# Mutating a nanobody against a MaoC-like domain

A phenylalanine in a target loop is a landmark of this site, its ring meeting both the framework and CDR2 of the starting nanobody. The target is a MaoC-like domain-containing protein from a Chloroflexota bacterium, and the rest of the site spans helices, loops and a strand. All structures and binding effects here are computed, not measured.

Target sequence: MEKVIFEEVATGQPLPLLSFHLSRDDVISFHHTVGNRRHDFVSPVMVLAIAMSKMTEVMPLPFSTLHVGQQLAWYSPVLIDDHLNGQFILRNRRHSENSIFHYFDLEISKSGKLIADGKITLQTEA

Starting nanobody: QVQLQESGGGSVQAGGSLTLSCAASGYTYGIYTTGWFRQAPGKENEGVAAIITFSGSTTYADSVKGRFTISRDNAKDTVYLRMNSLKPEDTAIYYCASWYLVFGGDGGERYWGQGTQVTVSS

Co-folded model of the target and the binder:
């Protein structure tokens, strides 16, 4: 798969469509990582973590990158073994002294229906 | 608050190997990326390798690809950097760092260890 170059993404440019399967193994792995004793449900944080992880595989981030803001609005339930699609869209970049702030929208769908949307803010060094 | 402790540094001859460890404690609610940075005398700090502890996804600096491997043991909250085929230019203080992938208090924070010296002689 051809990689997206983070610094070359234009305002308004959608990133490649991401596909993720919420396998039981991934659900168990997530809950183990965050220290939950129960591993049998899907949480909104898990979906965001998978989306972010897959985004970094398509668009490697500079080592200086910090995740400084996030919002997620959830409209429909998600179950183990669901198949989701996600798309990040760069909305804006703002320069402030030694930092650049990158504002992404995130849209998550199941079977073509929007089930969540979010706003992700990344900070890098200028 | 997050505490990171590096270990495994030392002196080796060129071509040798070392494994660094980063033991973490005090994580708050969230998903972290953990990685290694290094600083040689007179040079700027540079990223070496990082791993998203949740997914195991890794990133490497071009200068270390094929020689270094980052890995994790989530049961022990420990991240490892296996360094093979070491070169004199790998000589540096190696710092473990951790930062949020998702959710993190105020966000934007990077937590640092104290560093461990790696010296590679020719």
């Amino acid at each position: 798969m051809e990689k997206v170059i983070f610094e070359e993404v234009a305002t308004g440019q959608p990133l490649p469509l991401l596909s993720f399967h919420l396998s039981r193994d991934d659900v168990i792995s997530f809950h183990h990582t965050v220290g939950n004793r129960r591993h049998d449900f899907v949480s909104p944080v898990m979906v965001l973590a998978i989306a972010m992880s897959k985004m970094t595989e398509v668009m490697p981030l500079p080592f200086s990158t910090l995740h400084v803001g996030q919002q997620l609005a959830w409209y429909s339930p998600v179950l183990i073994d669901d198949h989701l699609n996600g798309q990040f869209i760069l909305r804006n970049r703002r320069h402030s002294e030694n930092s650049i702030f990158h504002y992404f929208d995130l849209e998550i769908s199941k079977s073509g229906k929007l089930i969540a949307d979010g706003k992700i803010t990344l900070q890098t060094e200028a | 608050q997050v505490q990171l402790q590096e270990s495994g540094g030392g002196s080796v001859q060129a071509g040798g190997s070392l494994t660094l460890s980063c033991a973490a404690s005090g994580y708050t609610y969230g998903i972290y990326t953990t990685g290694w940075f290094r600083q040689a005398p007179g040079k700027e700090n540079e990223g070496v390798a990082a791993i998203i502890t949740f997914s195991g996804s890794t990133t490497y600096a071009d200068s270390v690809k094929g020689r270094f491997t980052i890995s994790r043991d989530n049961a022990k909250d420990t991240v490892y950097l296996r360094m093979n085929s070491l070169k004199p230019e790998d000589t540096a203080i190696y710092y473990c760092a951790s930062w949020y992938l998702v959710f993190g208090g105020d966000g934007g924070e990077r937590y640092w260890g104290q560093g461990t010296q790696v010296t590679v002689s020719s």

Numbering runs sequentially along each chain, without an antibody scheme. Each step mutates the incumbent, the best binder so far, and is compared with it.

## Step 1: S55K, V102Y, R110Y

As I read the prediction, S55K, V102Y and R110Y together are a large loss for binding. In the binder, CDR2's S55 hydrogen-bonds to target S53, while CDR3's V102 rests on target L48 and A49. Binder R110 hydrogen-bonds to the backbone of target F63 and T65. The variant has no reliable placement, so crowding and lost hydrogen bonds are both possible causes.

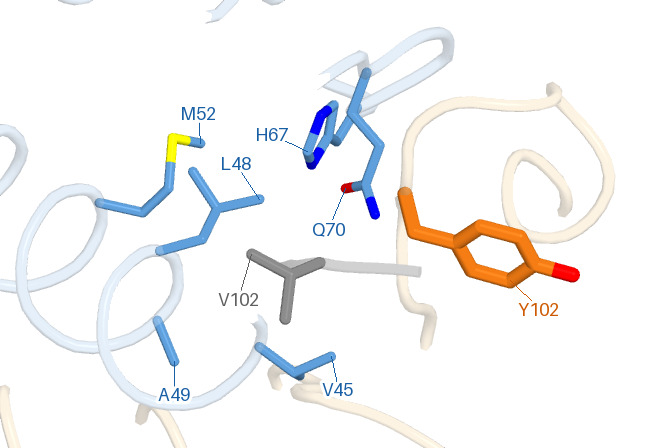
V102Y overlaid on the earlier pose near target L48, A49 and M52, with the old side chain gray, the new orange and target residues blue. In every panel, a dashed line is a polar contact in that particular model; the text follows the consensus of the predictions, so the two can differ.

## Step 2: Y100N

The binder receives Y100N in CDR3, and predicted binding declines. Both residues only graze target H67, but binder R110 loses its packing against target L66. The aromatic ring may support the loop's shape.

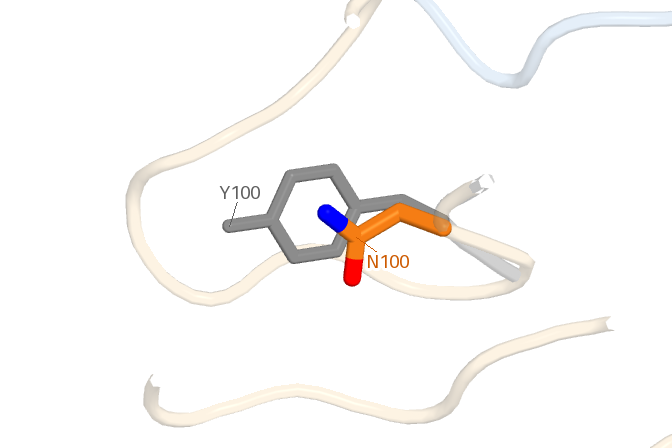
Y100N, with no target residue close enough to draw.

## Step 3: T53L, S57A, V102R

The T53L, S57A, V102R variant is expected to bind far less tightly than the incumbent. In CDR2, binder T53 has no lasting target contact and S57 only faint ones. V102R puts a long, charged side chain where valine meets nonpolar target L48 and A49. That mismatch is plausible but unproven, since the mutations come together and yield no trustworthy pose.

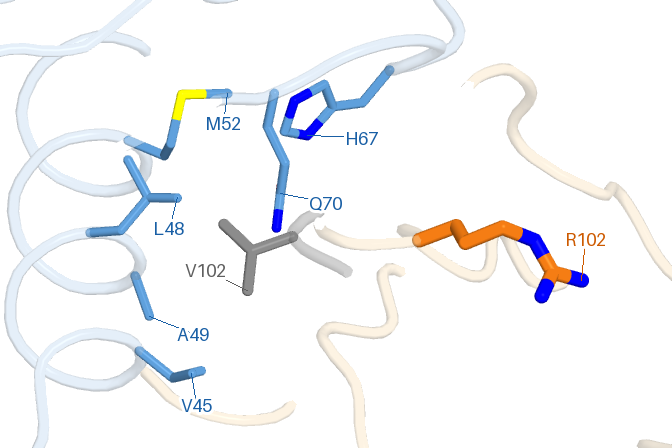
V102R overlaid on the earlier pose near target L48, A49 and M52.

## Step 4: E109K

Following E109K, the modelled complex is more stable, and this variant becomes the incumbent. The CDR3 position only brushes target L66 before and after, while binder F54 trades packing on target F30 for target S53. Reversing the charge might alter the loop's electrostatics, but the contacts do not explain the gain.

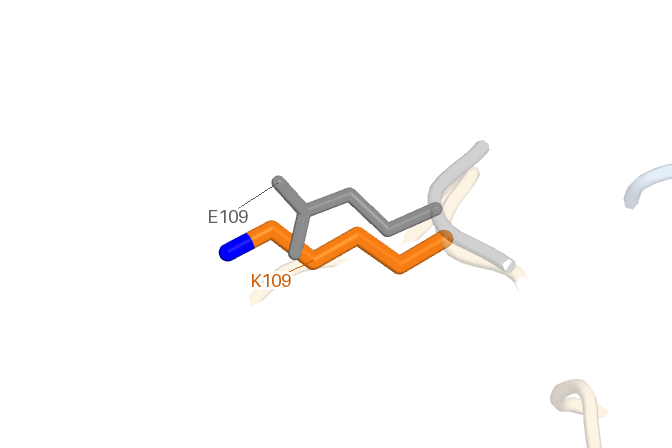
E109K, with no target residue close enough to draw.

## Step 5: F103I

The predicted affinity of F103I comes out behind the incumbent's. Binder F103, in CDR3, lies along the target strand from H67 to Q70. Isoleucine keeps the backbone hydrogen bond to target Q70 but stops packing against it. Contacts shift elsewhere too: binder F54 leaves target A49 and S53 for F30, and binder Y29 replaces I31 against target V34. Reduced coverage of the strand may contribute.

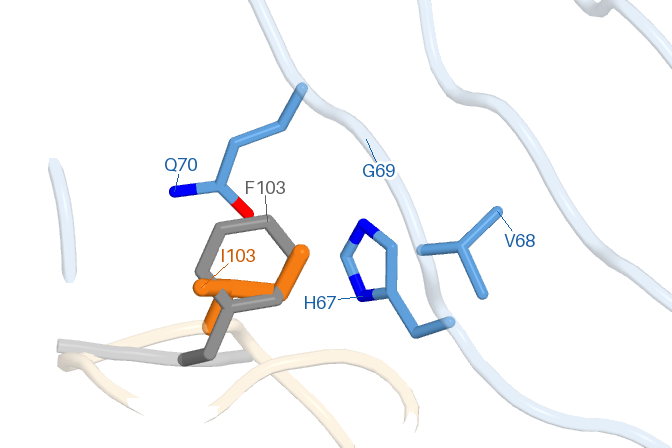
F103I beside target H67, V68, G69 and Q70.

## Step 6: W99F

To my eye, W99F is a large predicted loss for binding. In the incumbent, this CDR3 tryptophan only skims target T65 and L66, yet the smaller phenylalanine leaves no dependable pose. Such light contact cannot explain the result; the larger ring perhaps braces the binder's own loop.

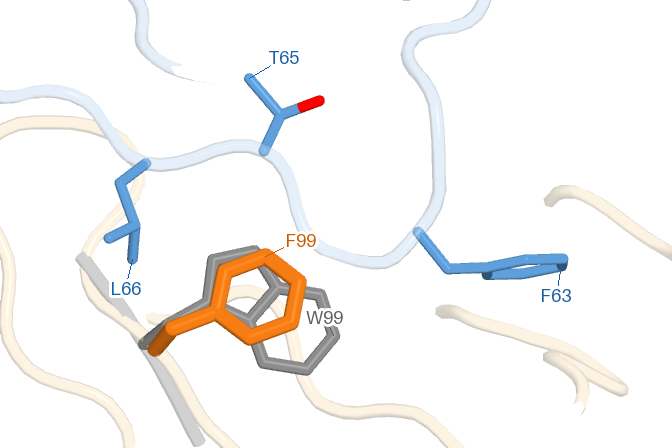
W99F near target F63, T65 and L66.

## Step 7: Y100N

Y100N is now made in the binder carrying K109, and the computed outcome is a decline. The position still hardly touches target H67, while binder Y29 and F54 gain packing on target V34 and F30, respectively. These contacts do not account for the loss, which again suggests a structural role for tyrosine.

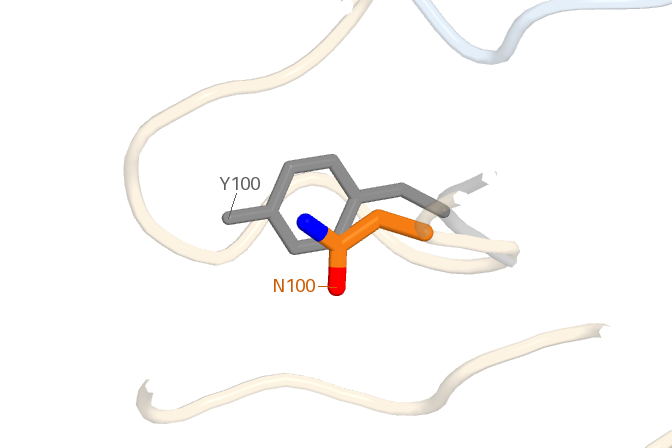
Y100N in the K109 background, with no target residue near enough to show.

## Step 8: L101G

Taken alone, L101G is predicted to bind far less tightly than the incumbent. Binder L101, in CDR3, packs against target M52 and S53 and makes a backbone hydrogen bond with target H67, bridging helix and strand. The glycine variant cannot be placed with confidence, probably because it removes a hydrophobic anchor and loosens the backbone.

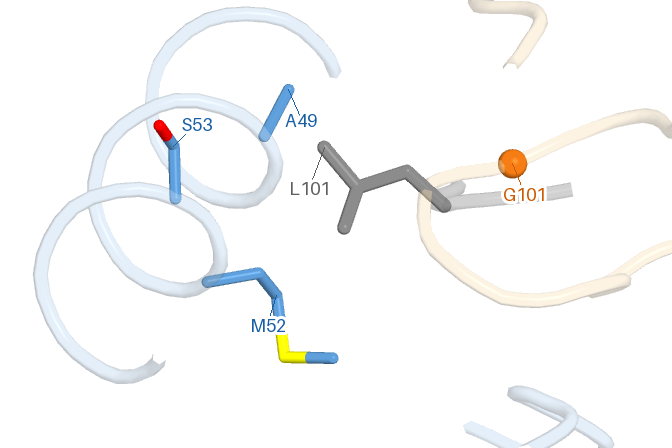
L101G beside target A49, M52 and S53.

## Step 9: F103Y

After F103Y, the modelled complex is less stable. Tyrosine still packs against target Q70, but loses the backbone hydrogen bond to it and the packing along target H67, V68 and G69. The added hydroxyl may push the ring out of its position along the strand.

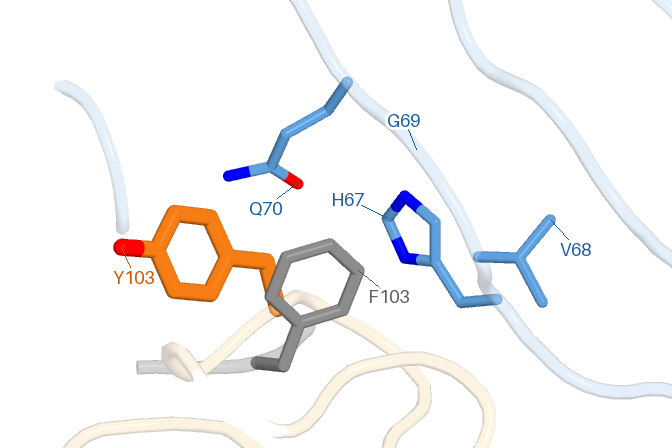
F103Y beside target H67, V68, G69 and Q70.

## Step 10: A50L, S57G, R110S

In predicted affinity, the A50L, S57G, R110S variant falls far behind, with no convincing pose. In CDR2, binder A50 touches target F63, and binder S57 hydrogen-bonds to target S53 and E57. Leucine could crowd the ring, glycine lacks the hydroxyl, and serine lacks R110's reach to the target loop backbone. Their effects cannot be separated.

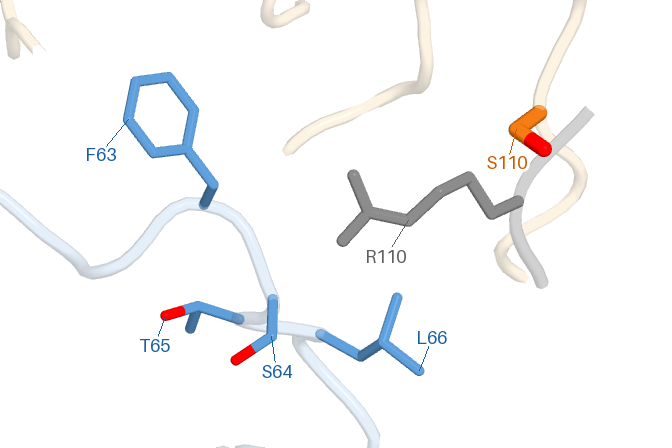
R110S beside target F63, S64, T65 and L66.

## Step 11: I52P, F103R, G108H

I read I52P, F103R and G108H as a large predicted loss for binding. Binder I52, in CDR2, packs on target S53 and T56, F103 follows the target strand, and CDR3's G108 pairs backbone to backbone with target H67. Proline restricts the backbone, arginine adds charge, and histidine adds bulk where glycine allows close approach. Any could explain why no reliable pose emerges.

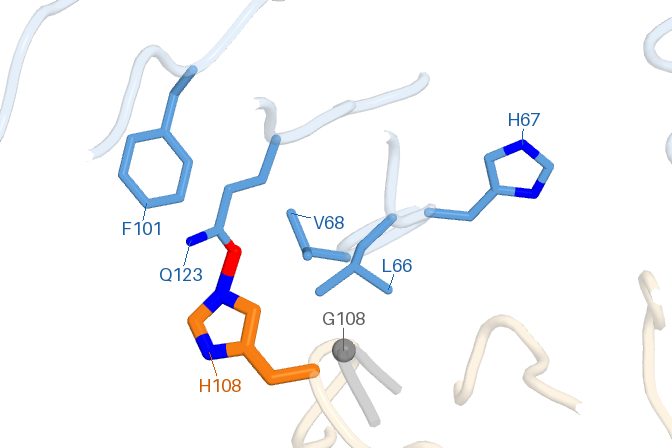
G108H near target L66, H67, V68, F101 and Q123.

## Step 12: I31V, T58A

The binder takes I31V and T58A, and predicted binding improves, making this the incumbent. In CDR1, I31 touches target F30, T33 and V34; the shorter valine keeps F30 and exchanges the others for A49. Binder F54 also regains target F30. Position 58, in CDR2, has no persistent target contact either way. A better fit among the helices is plausible, but neither mutation is tested alone.

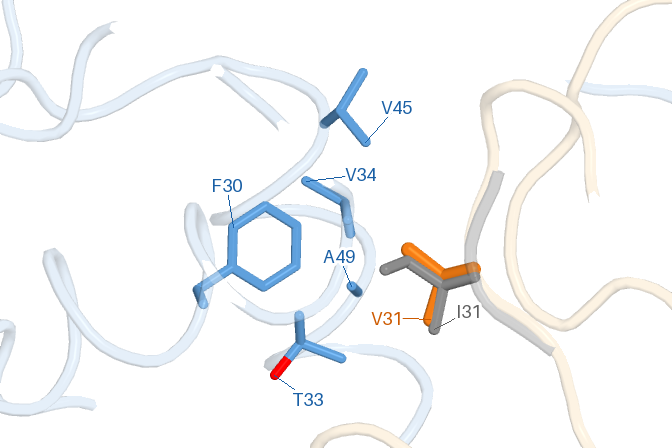
I31V among target F30, T33, V34, V45 and A49.

## Step 13: V31R, V102G

The V31R, V102G variant is expected to bind far less tightly than the incumbent. Binder V31 meets target F30 and A49, and binder V102 meets target L48 and A49. Arginine brings charge to this nonpolar surface while glycine removes packing from it. No credible pose remains, and either change could be responsible.

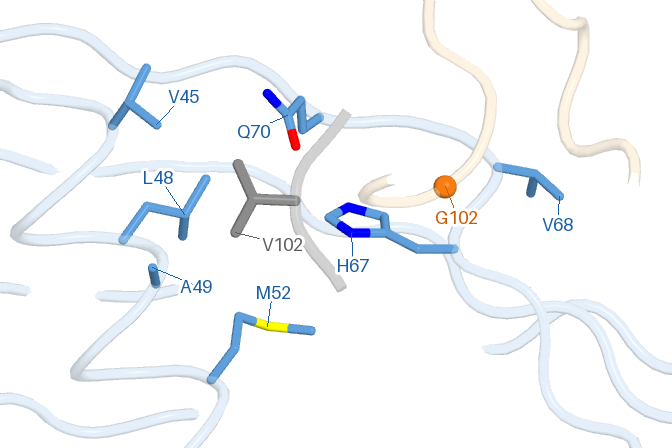
V102G overlaid on the earlier pose near target L48, A49 and M52.

## Step 14: S57T, F103I, G104I

With S57T, F103I and G104I, the modelled complex is more stable, and this variant becomes the incumbent. Binder T57 keeps serine's hydrogen bond to target E57 and adds one to target S53. In CDR3, I104 reaches target V45, where glycine made no steady contact. Binder Y29 also gains target N36.

Binder I103 keeps the backbone bond to target Q70 and packs from H67 through Q70, whereas this incumbent's F103 packs only on Q70. Because F103I alone fares worse in step 5, its value may depend on its neighbors. No single mutation earns the credit.

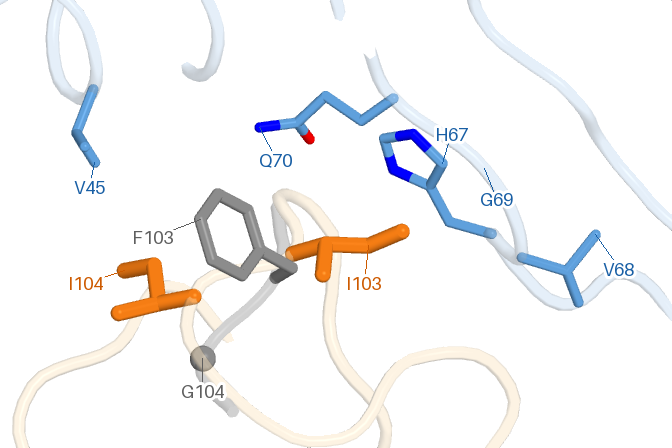
F103I and G104I beside target V45, H67, V68, G69 and Q70.

## Step 15: I52H, F54Y, W99F

The computed affinity of the I52H, F54Y, W99F variant comes out far behind, with no secure placement. Binder I52 packs on target S53, F54 nestles among target F30, T33, A49, I50 and S53, and W99 touches target L66. Histidine and tyrosine add polarity to this packing, but W99F already causes a large loss alone, so their cost is unknown.

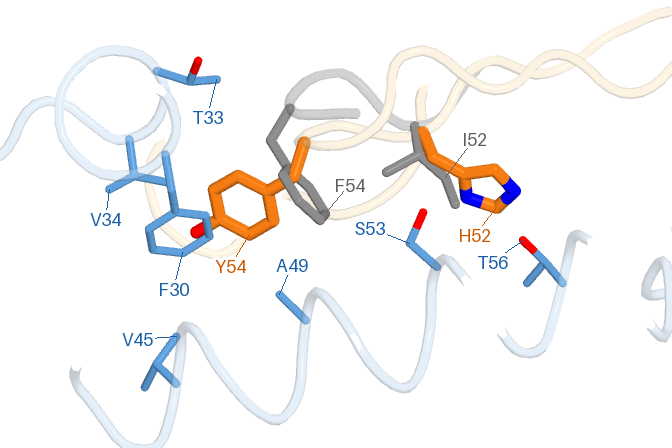
F54Y and I52H overlaid on the earlier pose near target F30, T33, A49 and S53.

## The final design

The best design comes from step 14 and carries I31V, S57T, T58A, F103I, G104I and E109K. It is predicted to bind far better than the starting nanobody, with a confidently modelled interface.

Final sequence: QVQLQESGGGSVQAGGSLTLSCAASGYTYGVYTTGWFRQAPGKENEGVAAIITFSGTATYADSVKGRFTISRDNAKDTVYLRMNSLKPEDTAIYYCASWYLVIIGDGGKRYWGQGTQVTVSS

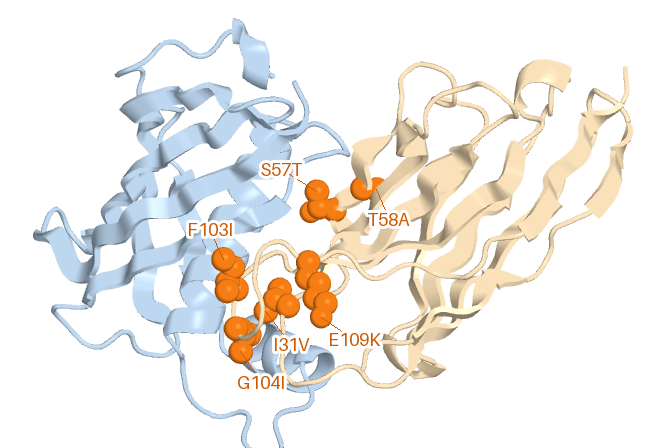
The final complex, with the target pale blue, the binder pale orange and side chains differing from the start as orange spheres.

## What this target wants

The predictions favor hydrophobic packing on the target helices: binder V31 and F54 around target F30 and A49, L101 on target M52, V102 on target L48, and I104 on target V45. Binder F37 and the small A50 meet target F63.

Hydrogen bonds complete the modelled interface. Hydroxyl side chains at binder 55 and 57 reach target S53, with T57 also reaching E57. Binder L101, I103 and G108 make backbone bonds with the strand at target H67 and Q70, and R110 reaches the loop backbone from target F63 to T65.

Single mutations favor keeping binder W99, Y100 and L101, lysine over glutamate at 109, and phenylalanine over tyrosine at 103. Isoleucine at 103 is favored only in combination. More tentatively, since the evidence comes from combined mutations, the predictions argue against charge at binder 31, charge, bulk or glycine at 102, and replacing G108 or R110.